Reading a Greasy Groove with a Charged Edge: A Binder Design Walkthrough

The target here is a START domain protein from Haloquadratum walsbyi, a square-shaped archaeon that lives in extremely salty water. The binder is a minibinder of 72 residues that folds into three helices, with helix 1 and helix 3 supplying most of the contacts.

The chemical problem is a mixed surface. Much of the site is greasy: the target offers leucines, prolines, alanines and a large tryptophan. Threaded among them are small polar residues, exposed backbone and a positively charged arginine. A binder has to cover the greasy part without burying unpaired charge, and still satisfy the polar part.

Both the structures and the outcomes come from a structure prediction model, which judges each variant by its modelled interface; nothing here is measured.

Target sequence: MTTNPAFEHTPDGRKIVVGRELSVGRDIAWNLLRNTQQWTEWGPSVRAVECNQQFIDIDTTGRVQTVGGLWLPFEITSCLSYRWHWRVMKLPATGHRVDQPSTGSPREGCRVIFELPILAAWYIPVCSRALDRIESILL

Starting binder sequence: DDDDDEDEDEEEYRYIEYYINEFMKTVKNKKARKFLKKMLKLARKYPGNWEKAEEKLMKLYFKIAILLAEDN

Backbone model:
């Protein structure tokens, strides 16, 4: 497992990004990330989700349950062009995006990226584990 | 393969430590800096013990975020 966090400017400010190249089409990865029914499969910190929409969009709200059993309200603040970002407990949280692959066609590859507030650097290992799970699901 | 998990945990902690320390350099609020130091101590075991430490780290995250918002 290789984790290569780096600083990057995003629409929601300067973030720590943790990313991975995958041999899976861009749209396939994007649909996995937006599907609330699958968040528990790839999100190691997500035990359960309560949301009326299977696929998120801007202004979608709901609650996510942590591994410790706490229910935290969320709101999707952007969901456009292969990127979504949310607020959890009304604080900016992770960004999620799927970039074009470094080489080749976006039908056959992509780059999945998590964007973290710098204050949430402790979440880097969880992002790495999420990327491992995403890769496992989509292979 | 067995030894790789322990090396990965230490490497991941080094990344956490780096970013938290870089962030701390920009923080003037003394109470927030104190919570950041506590966050760093707690995160030391996080890569290998994240399920037990995550809730505490999340609570520290919220406390610090609120303090920094009050400074602005």

Each step below poses substitutions in the current template, the best design so far. Try to guess the result before reading on.

What happens when the starting template takes D9Y and E11Y in helix 1, L36F in helix 2 and E54K in helix 3?

Prediction: this variant underperforms the template in silico by a wide margin, so the template stays as it was. Before the change, binder E54 hydrogen-bonds to the target's S45, while D9, E11 and L36 make little or no contact. Afterwards the model cannot settle on a placement for the binder, so there are no new contacts to read. Reversing the charge at position 54 may contribute, but with four substitutions made together none can be singled out.

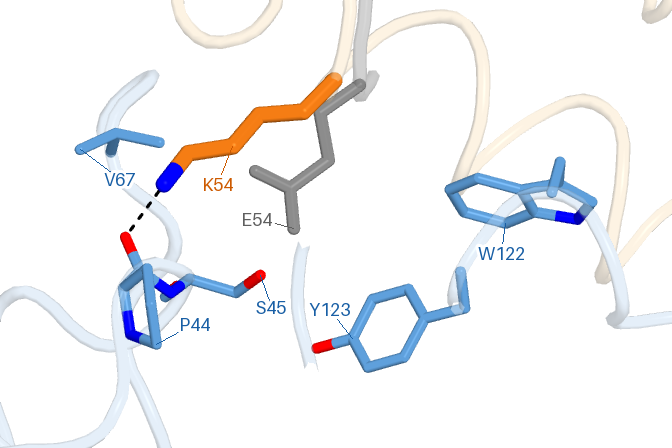
Close-up of E54K with the old side chain in gray, the new one in orange and target residues P44, S45, V67, W122 and Y123 in blue. In every panel, a dashed line is a polar contact in that particular model; some don't hold up in repeat predictions, and the text doesn't count them.

Now try two positions in helix 3: E55D, which shortens an acidic side chain, and A65N, which makes a small one polar. Does either matter?

Prediction: together they improve predicted binding, and both enter the template. Binder E55 rests against the target's L70; D55 keeps that contact and adds a hydrogen bond to T66. Position 65 touches L91 both before and after. The extra polar contact is a plausible reason for the gain, though the pair was not tested apart.

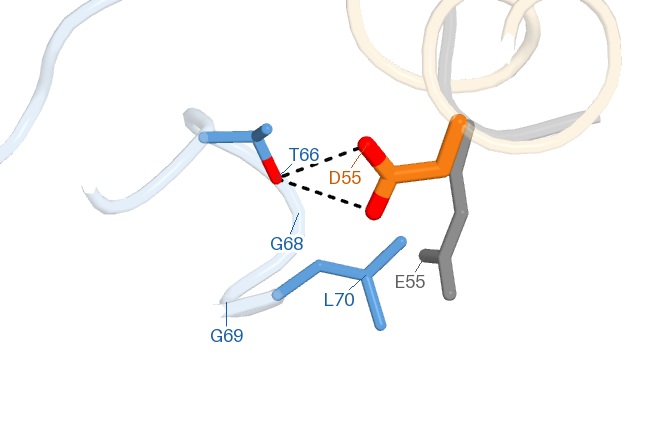
Close-up of E55D with target residues T66, G68, G69 and L70.

Helix 1 is next, with E6A near its start and F23G near its end. What should come of trading a large aromatic ring for no side chain at all?

Prediction: the new variant outperforms the template in silico and replaces it. F23 had lain against the target's I118 and L119, and G23 hardly reaches them; position 6 has no steady contact either way. Elsewhere, binder L36 picks up L119 and E22 picks up F7, while Y61 loses its hydrogen bond to the backbone of P92. These contacts do not clearly explain the gain. They do show that a greasy contact on paper is not always one the design needs.

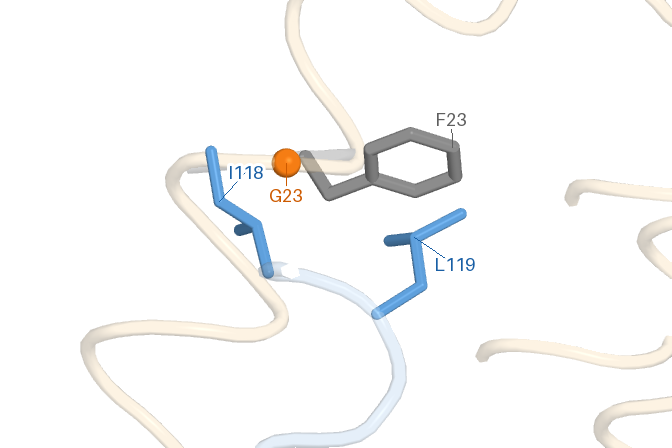
Close-up of F23G with target residues I118 and L119.

Consider Y61M and L68Q, both in helix 3. Can a flexible, greasy methionine stand in for a tyrosine?

Prediction: predicted binding is reduced, and heavily, so neither substitution is kept. Y61 packs against the target's P117, L119 and A120; M61 keeps only A120 from that set and turns to W122. L68 was at best grazing L119, and Q68 has no steady contact. Binder I20 also loses L119 and A121. Losing the broad aromatic face at position 61 is a likely contributor, though L68Q came along with it.

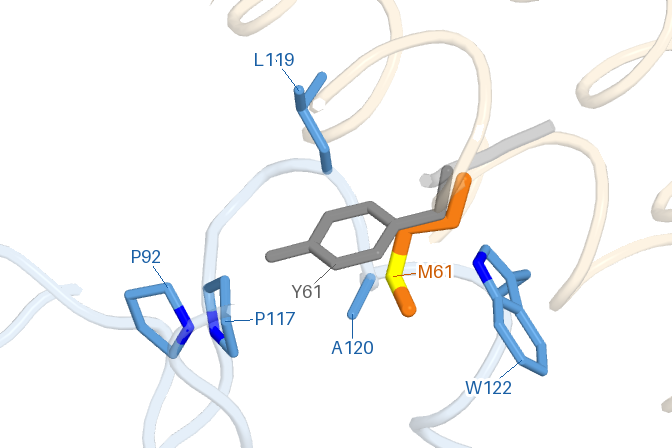
Close-up of Y61M with target residues P92, P117, L119, A120 and W122.

The following step stays in helix 3 with E54Q, which removes a charge but keeps much the same shape, and F62P, which places a proline well inside the helix. How does the template take it?

Prediction: it underperforms by a large margin, and the template is unchanged. E54 had its hydrogen bond to the target's S45, and F62 sat against M89 and L91. The model finds no dependable placement for the variant, so neither new side chain can be traced. Proline tends to disrupt the middle of a helix, which makes F62P a reasonable suspect, but the pair is not separated.

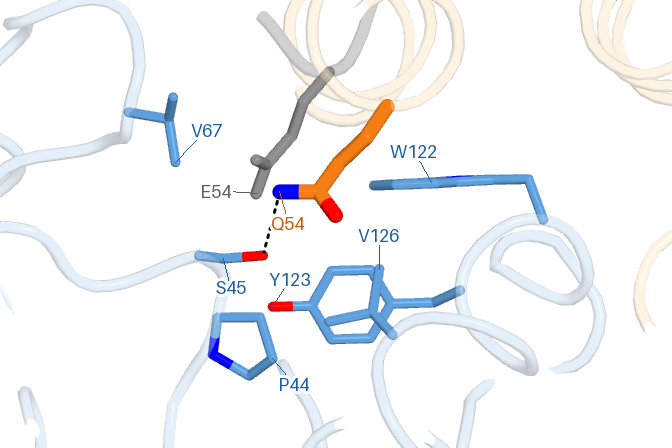
Close-up of E54Q with target residues P44, S45, V67, W122, Y123 and V126.

What if E12I makes helix 1 greasier while L36Q in helix 2 and I64T in helix 3 make their positions more polar?

Prediction: predicted binding falls far below the template, which is retained. E12 touches the target's P125 and forms a salt bridge with R129; I12 keeps P125 but cannot pair with the arginine. Q36 still lies on L119, and position 64 only grazes it before and after. At this stage no other binder side chain pairs with R129, so leaving that charge unanswered probably hurts. The other two substitutions may share the blame.

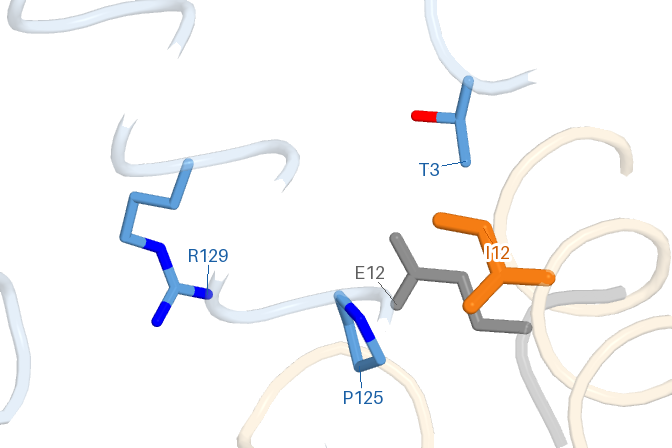
Close-up of E12I with target residues T3, P125 and R129.

Four substitutions come together here: E12D and I20K in helix 1, M58S and Y61H in helix 3. One keeps its charge, one gains a charge, and two become smaller or more polar. Where does that lead?

Prediction: the variant does far worse in silico, and the template carries on without it. In the template, I20 lies on the target's L119 and A121, M58 on T66 and W122, and Y61 on P117, L119 and A120. Once altered, the binder has no placement the model trusts. A lysine facing the greasy L119 and A121 would be a poor match, though no single substitution can be held responsible.

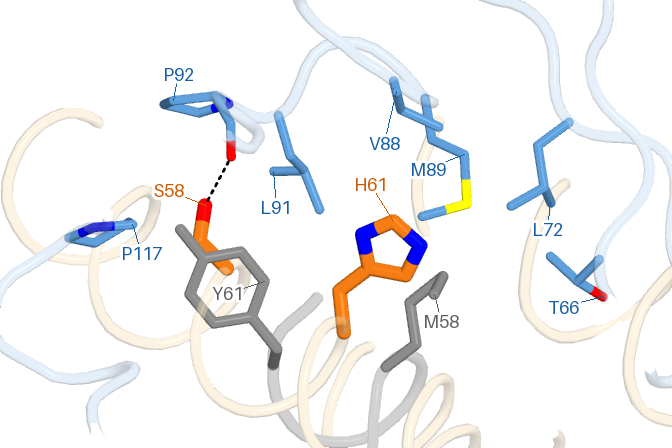
Close-up of Y61H and M58S with target residues T66, L72, V88, M89, L91, P92 and P117.

Helix 2 takes both substitutions this time: L36F, a larger greasy side chain, and Y46E, an acid in place of an aromatic. Is the template improved?

Prediction: no, it is much better left alone, and it remains in place. F36 stays on the target's L119, just as L36 did. Y46, however, had packed on W122, P125 and V126, and E46 has no steady contact with any of them. An acid suits that greasy surface poorly, which may account for much of the drop. I16 and Y19 also lose A121, and L36F cannot be cleared.

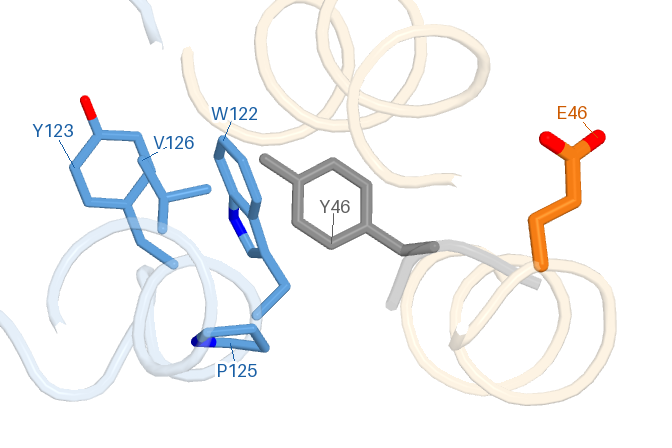
Close-up of Y46E with target residues W122, Y123, P125 and V126.

Suppose helix 3 becomes greasier at three places: E54I, L57F and M58F. Is that too much?

Prediction: predicted binding is improved, and all three join the template. I54 gives up the hydrogen bond to the target's S45 but packs on S45 and V67. F57 holds W122 as L57 did, and F58 keeps T66 and W122 while adding L72. Around them, E51 forms a salt bridge with R129 and D55 hydrogen-bonds to the backbone of L70, while Y46 lets go of its three contacts. Larger greasy side chains on a greasy surface are the likely theme, with credit shared among the three.

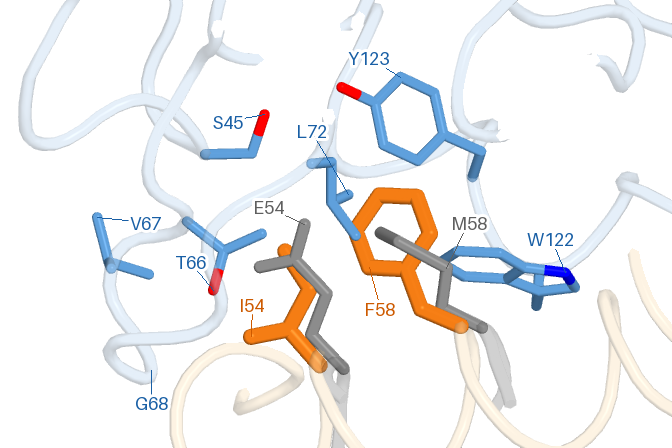
Close-up of M58F and E54I with target residues S45, T66, V67, G68, L72, W122 and Y123.

With that template, test G23R in helix 1 and N65L in helix 3. Does refilling the empty position 23 pay off?

Prediction: the variant underperforms, and the template keeps G23 and N65. R23 does reach the target's I118 and L119, which G23 barely meets, and L65 keeps the contact with L91. Meanwhile the E51 salt bridge with R129 disappears, as does the hydrogen bond from Y15 to the backbone of T3. A charged arginine beside I118 and L119 is plausibly a poor exchange, but N65L was changed too.

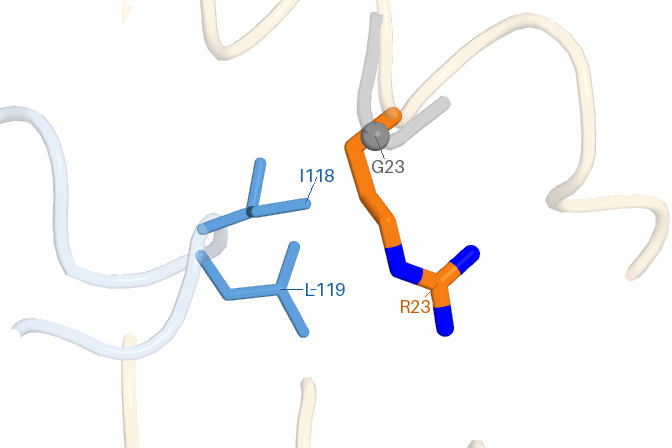
Close-up of G23R with target residues I118 and L119.

Helix 3 now receives E51L, K59L and F62V: two charged residues turn greasy and one ring shrinks. Which way does the balance tip?

Prediction: neither way; predicted binding is unchanged, and the template stays. L51 loses the salt bridge with the target's R129 but packs on P44, S45 and V126. L59 gains L70. V62 holds L91 while dropping L72 and M89, and F58 picks up M89 along with V88. Greasy contact may be offsetting the lost charge pairing, so the sum comes out level.

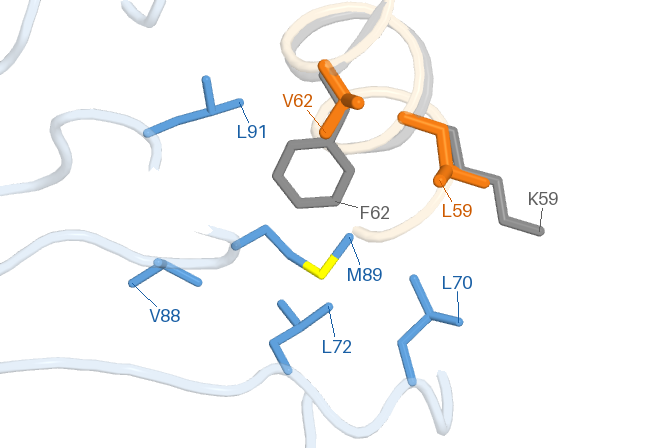
Close-up of F62V and K59L with target residues L70, L72, V88, M89 and L91.

How does the template respond to E12Q in helix 1 together with E51R in helix 3, which between them remove two acids and add a positive charge?

Prediction: performance in silico is about level, so no change is carried forward. Q12 keeps the target's P125. R51 gives up the salt bridge with R129, lies on V67 and ends up close to R133, a like charge. One would expect that to cost something, and the contacts do not explain why it shows no clear penalty.

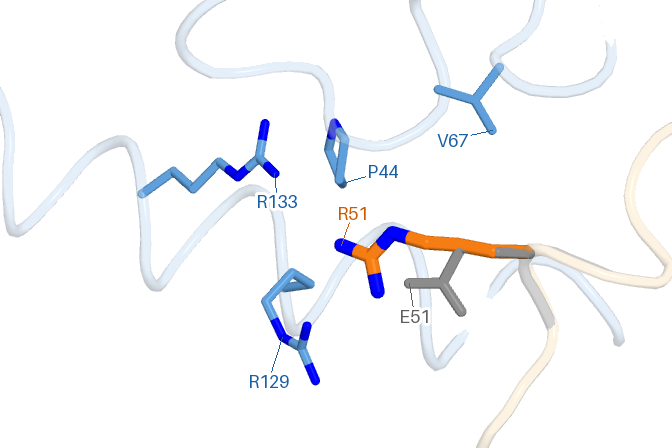
Close-up of E51R with target residues P44, V67, R129 and R133.

Next come I16A in helix 1 with F57Y and F58H in helix 3. Can these positions be smaller or more polar?

Prediction: predicted binding is reduced, and the template is kept. I16 packs on the target's A121, W122 and P125; A16 scarcely reaches the first two and loses the third. Y57 holds on to W122. H58 keeps L72 and W122 but drops T66. The shortened side chain at position 16 probably leaves greasy surface uncovered, although the polar ring at 58 could also weigh on the result.

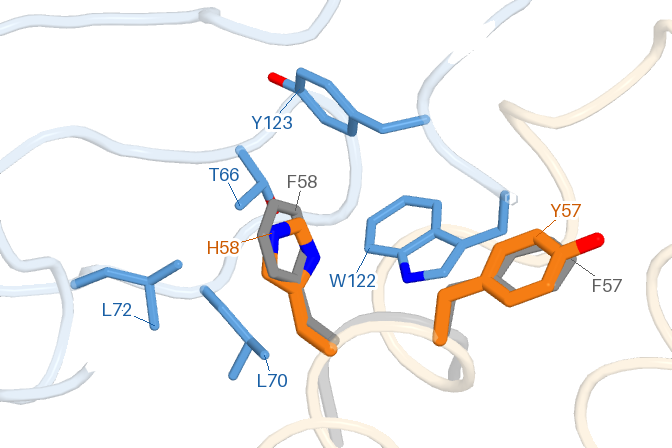
Close-up of F58H and F57Y with target residues T66, L70, L72, W122 and Y123.

This step removes two aromatics, with Y15A in helix 1 and W50P near the start of helix 3, and adds I54L. How much do those rings contribute?

Prediction: less than their contacts suggest, since predicted binding is unchanged; the template is not updated. Y15 had a hydrogen bond to the backbone of the target's T3 and packed on P5, and A15 has neither. P50 keeps P125 and V126 but loses P44, S45 and R129. L54 stays on S45 and exchanges V67 for T66. The contacts alone do not say why such losses go unpunished.

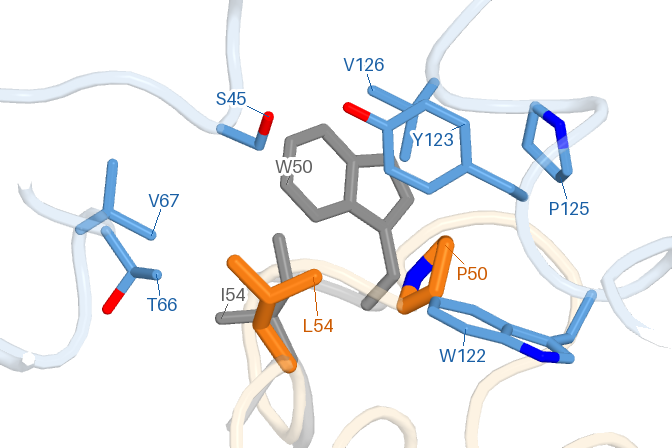
Close-up of W50P and I54L with target residues S45, T66, V67, W122, Y123, P125 and V126.

Take E12H in helix 1, P47K in the loop before helix 3, and F62V and L68I in helix 3. What does this mixture do?

Prediction: it outperforms the template, and all four substitutions are carried forward. H12 keeps the target's P125 and gains a hydrogen bond to T3. K47 has no steady contact, as P47 had none, and I68 only brushes L119, like L68. V62 retains L91, while F58 reaches V88 and M89. The smaller valine may leave room for that, as the same shift accompanied F62V before. How the gain divides among the four is unknown.

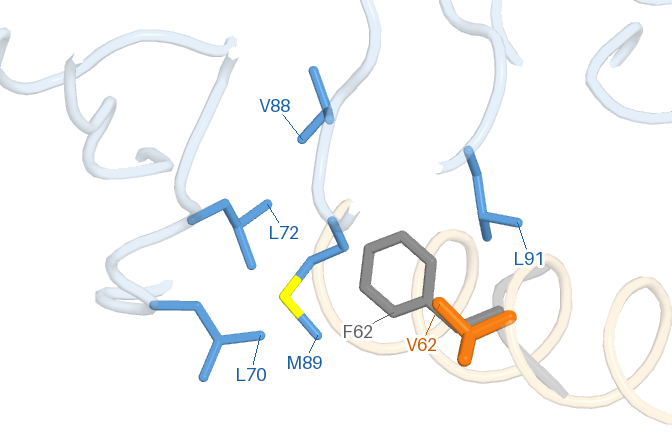
Close-up of F62V with target residues L70, L72, V88, M89 and L91.

What follows from H12S and Y19L in helix 1 combined with W50V and V62Q in helix 3?

Prediction: the variant falls short of the template, which stands. S12 loses both T3 and P125 on the target. Y19 had hydrogen-bonded to the backbone of P5 and A6; L19 cannot, and it keeps only F7 of its former packing while adding A121. V50 moves from P125 to W122 and V126, and Q62 still touches L91. Losing the polar end of Y19 is a likely cost, but four positions changed at once.

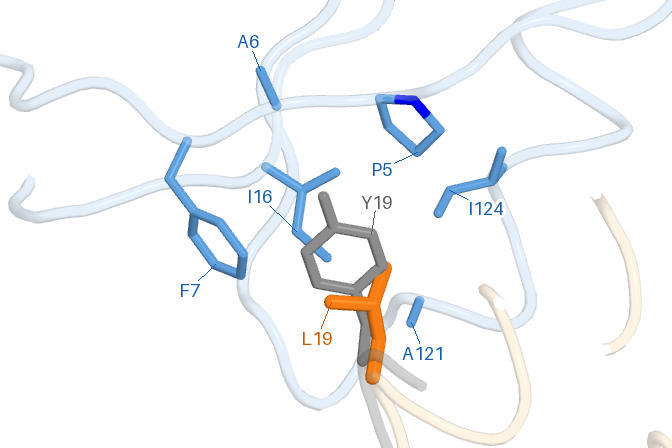
Close-up of Y19L with target residues P5, A6, F7, I16, A121 and I124.

Here D4E and E11R alter charged residues in helix 1, and E51L returns in helix 3. Does it behave differently in this template?

Prediction: predicted binding is again about the same, and the substitutions are set aside. Positions 4 and 11 have no steady contact afterwards. L51 trades the salt bridge with the target's R129 for packing on P44, S45 and V126, as it did earlier. H12 loses its hydrogen bond to T3, while Y15 gains one to N4. Greasy packing may once more be making up for the missing charge pair.

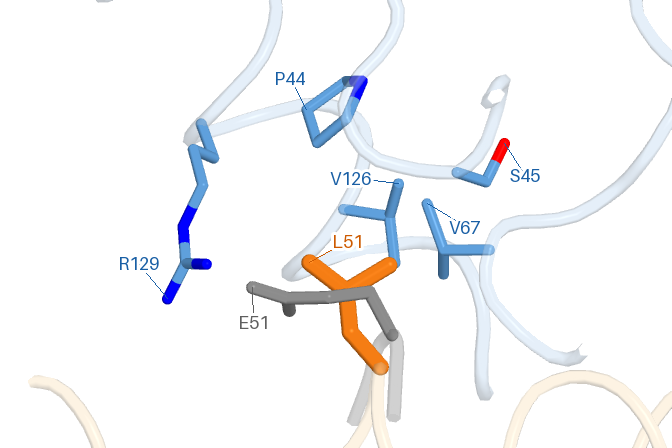
Close-up of E51L with target residues P44, S45, V67, V126 and R129.

Finally for this template, pair D1S at the loose front end with W50P in helix 3. Is the tryptophan needed now?

Prediction: apparently not, as the variant performs level with the template, which is left unchanged. Position 1 has no steady contact before or after. W50 packs on the target's P125; P50 keeps that and adds V126, and E51 also touches S45. The similar contacts at position 50 fit the flat result.

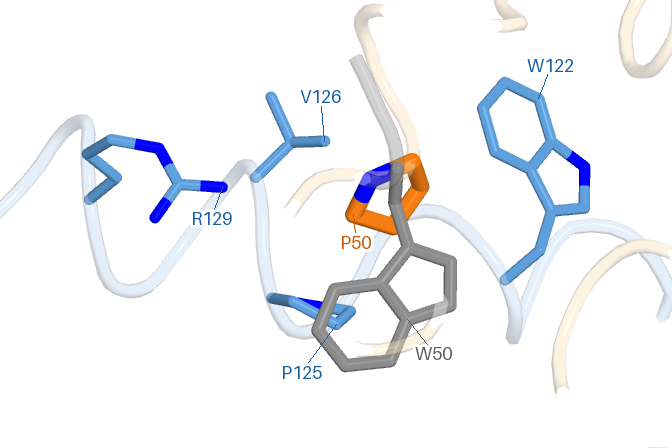
Close-up of W50P with target residues W122, P125, V126 and R129.

The best design overall is therefore the template formed when E12H, P47K, F62V and L68I were added. It is predicted to do far better than the starting binder, with a confidently modelled interface.

Best binder sequence: DDDDDADEDEEHYRYIEYYINEGMKTVKNKKARKFLKKMLKLARKYKGNWEKAIDKFFKLYVKINILIAEDN

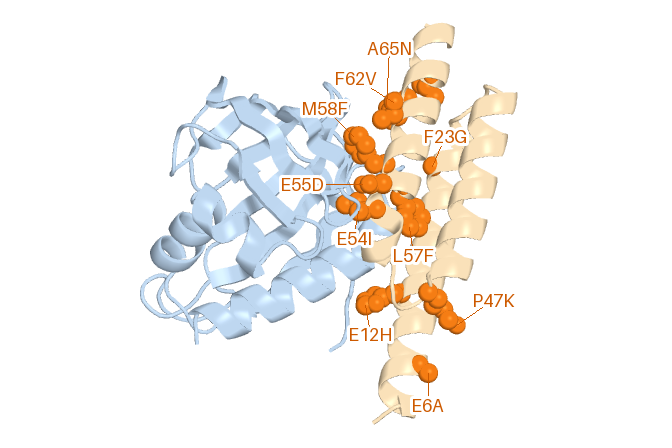
The whole final complex, with the target in pale blue, the binder in pale orange and the side chains that differ from the start as orange spheres.

What does this target want from a binder? The predictions favor a greasy face on helix 3. Phenylalanine at 57 and 58 covers the target's W122, L72, V88 and M89, and isoleucine at 54 packs over S45, T66 and W122. Lysine or glutamine at 54 appeared only in variants that fared far worse, though always with other changes. Tyrosine suits position 61, where it lies on P117, L119 and A120; methionine and histidine there both accompanied large drops. At 62, valine is enough to hold L91, while proline and glutamine came with losses.

On helix 1, the predictions favor isoleucine at 16 against A121, W122 and P125, and tyrosine at 19, whose ring packs while its polar end bonds to the backbone of P5 and A6. Position 20 is best left greasy, facing L119 and A121. Position 23 does well with nothing at all: glycine came with a gain, arginine with a loss. In helix 2, leucine at 36 is the safer choice, since phenylalanine and glutamine both appeared in much weaker variants.

Polar contacts help when they have a partner. Aspartate at 55 bonds to T66 and to the backbone of L70. Histidine at 12 can reach T3, and glutamate at 51 pairs with R129, yet variants that lost either contact sometimes held level, so these look useful rather than essential. Positions 15 and 50 also appear forgiving, judging by the alanine and proline variants.

What to avoid, on these predictions, is charge set against the greasy surface, proline deep inside helix 3, and small side chains where I16 fills space. Because most substitutions were tried in groups, these are leanings to test one at a time, not settled rules.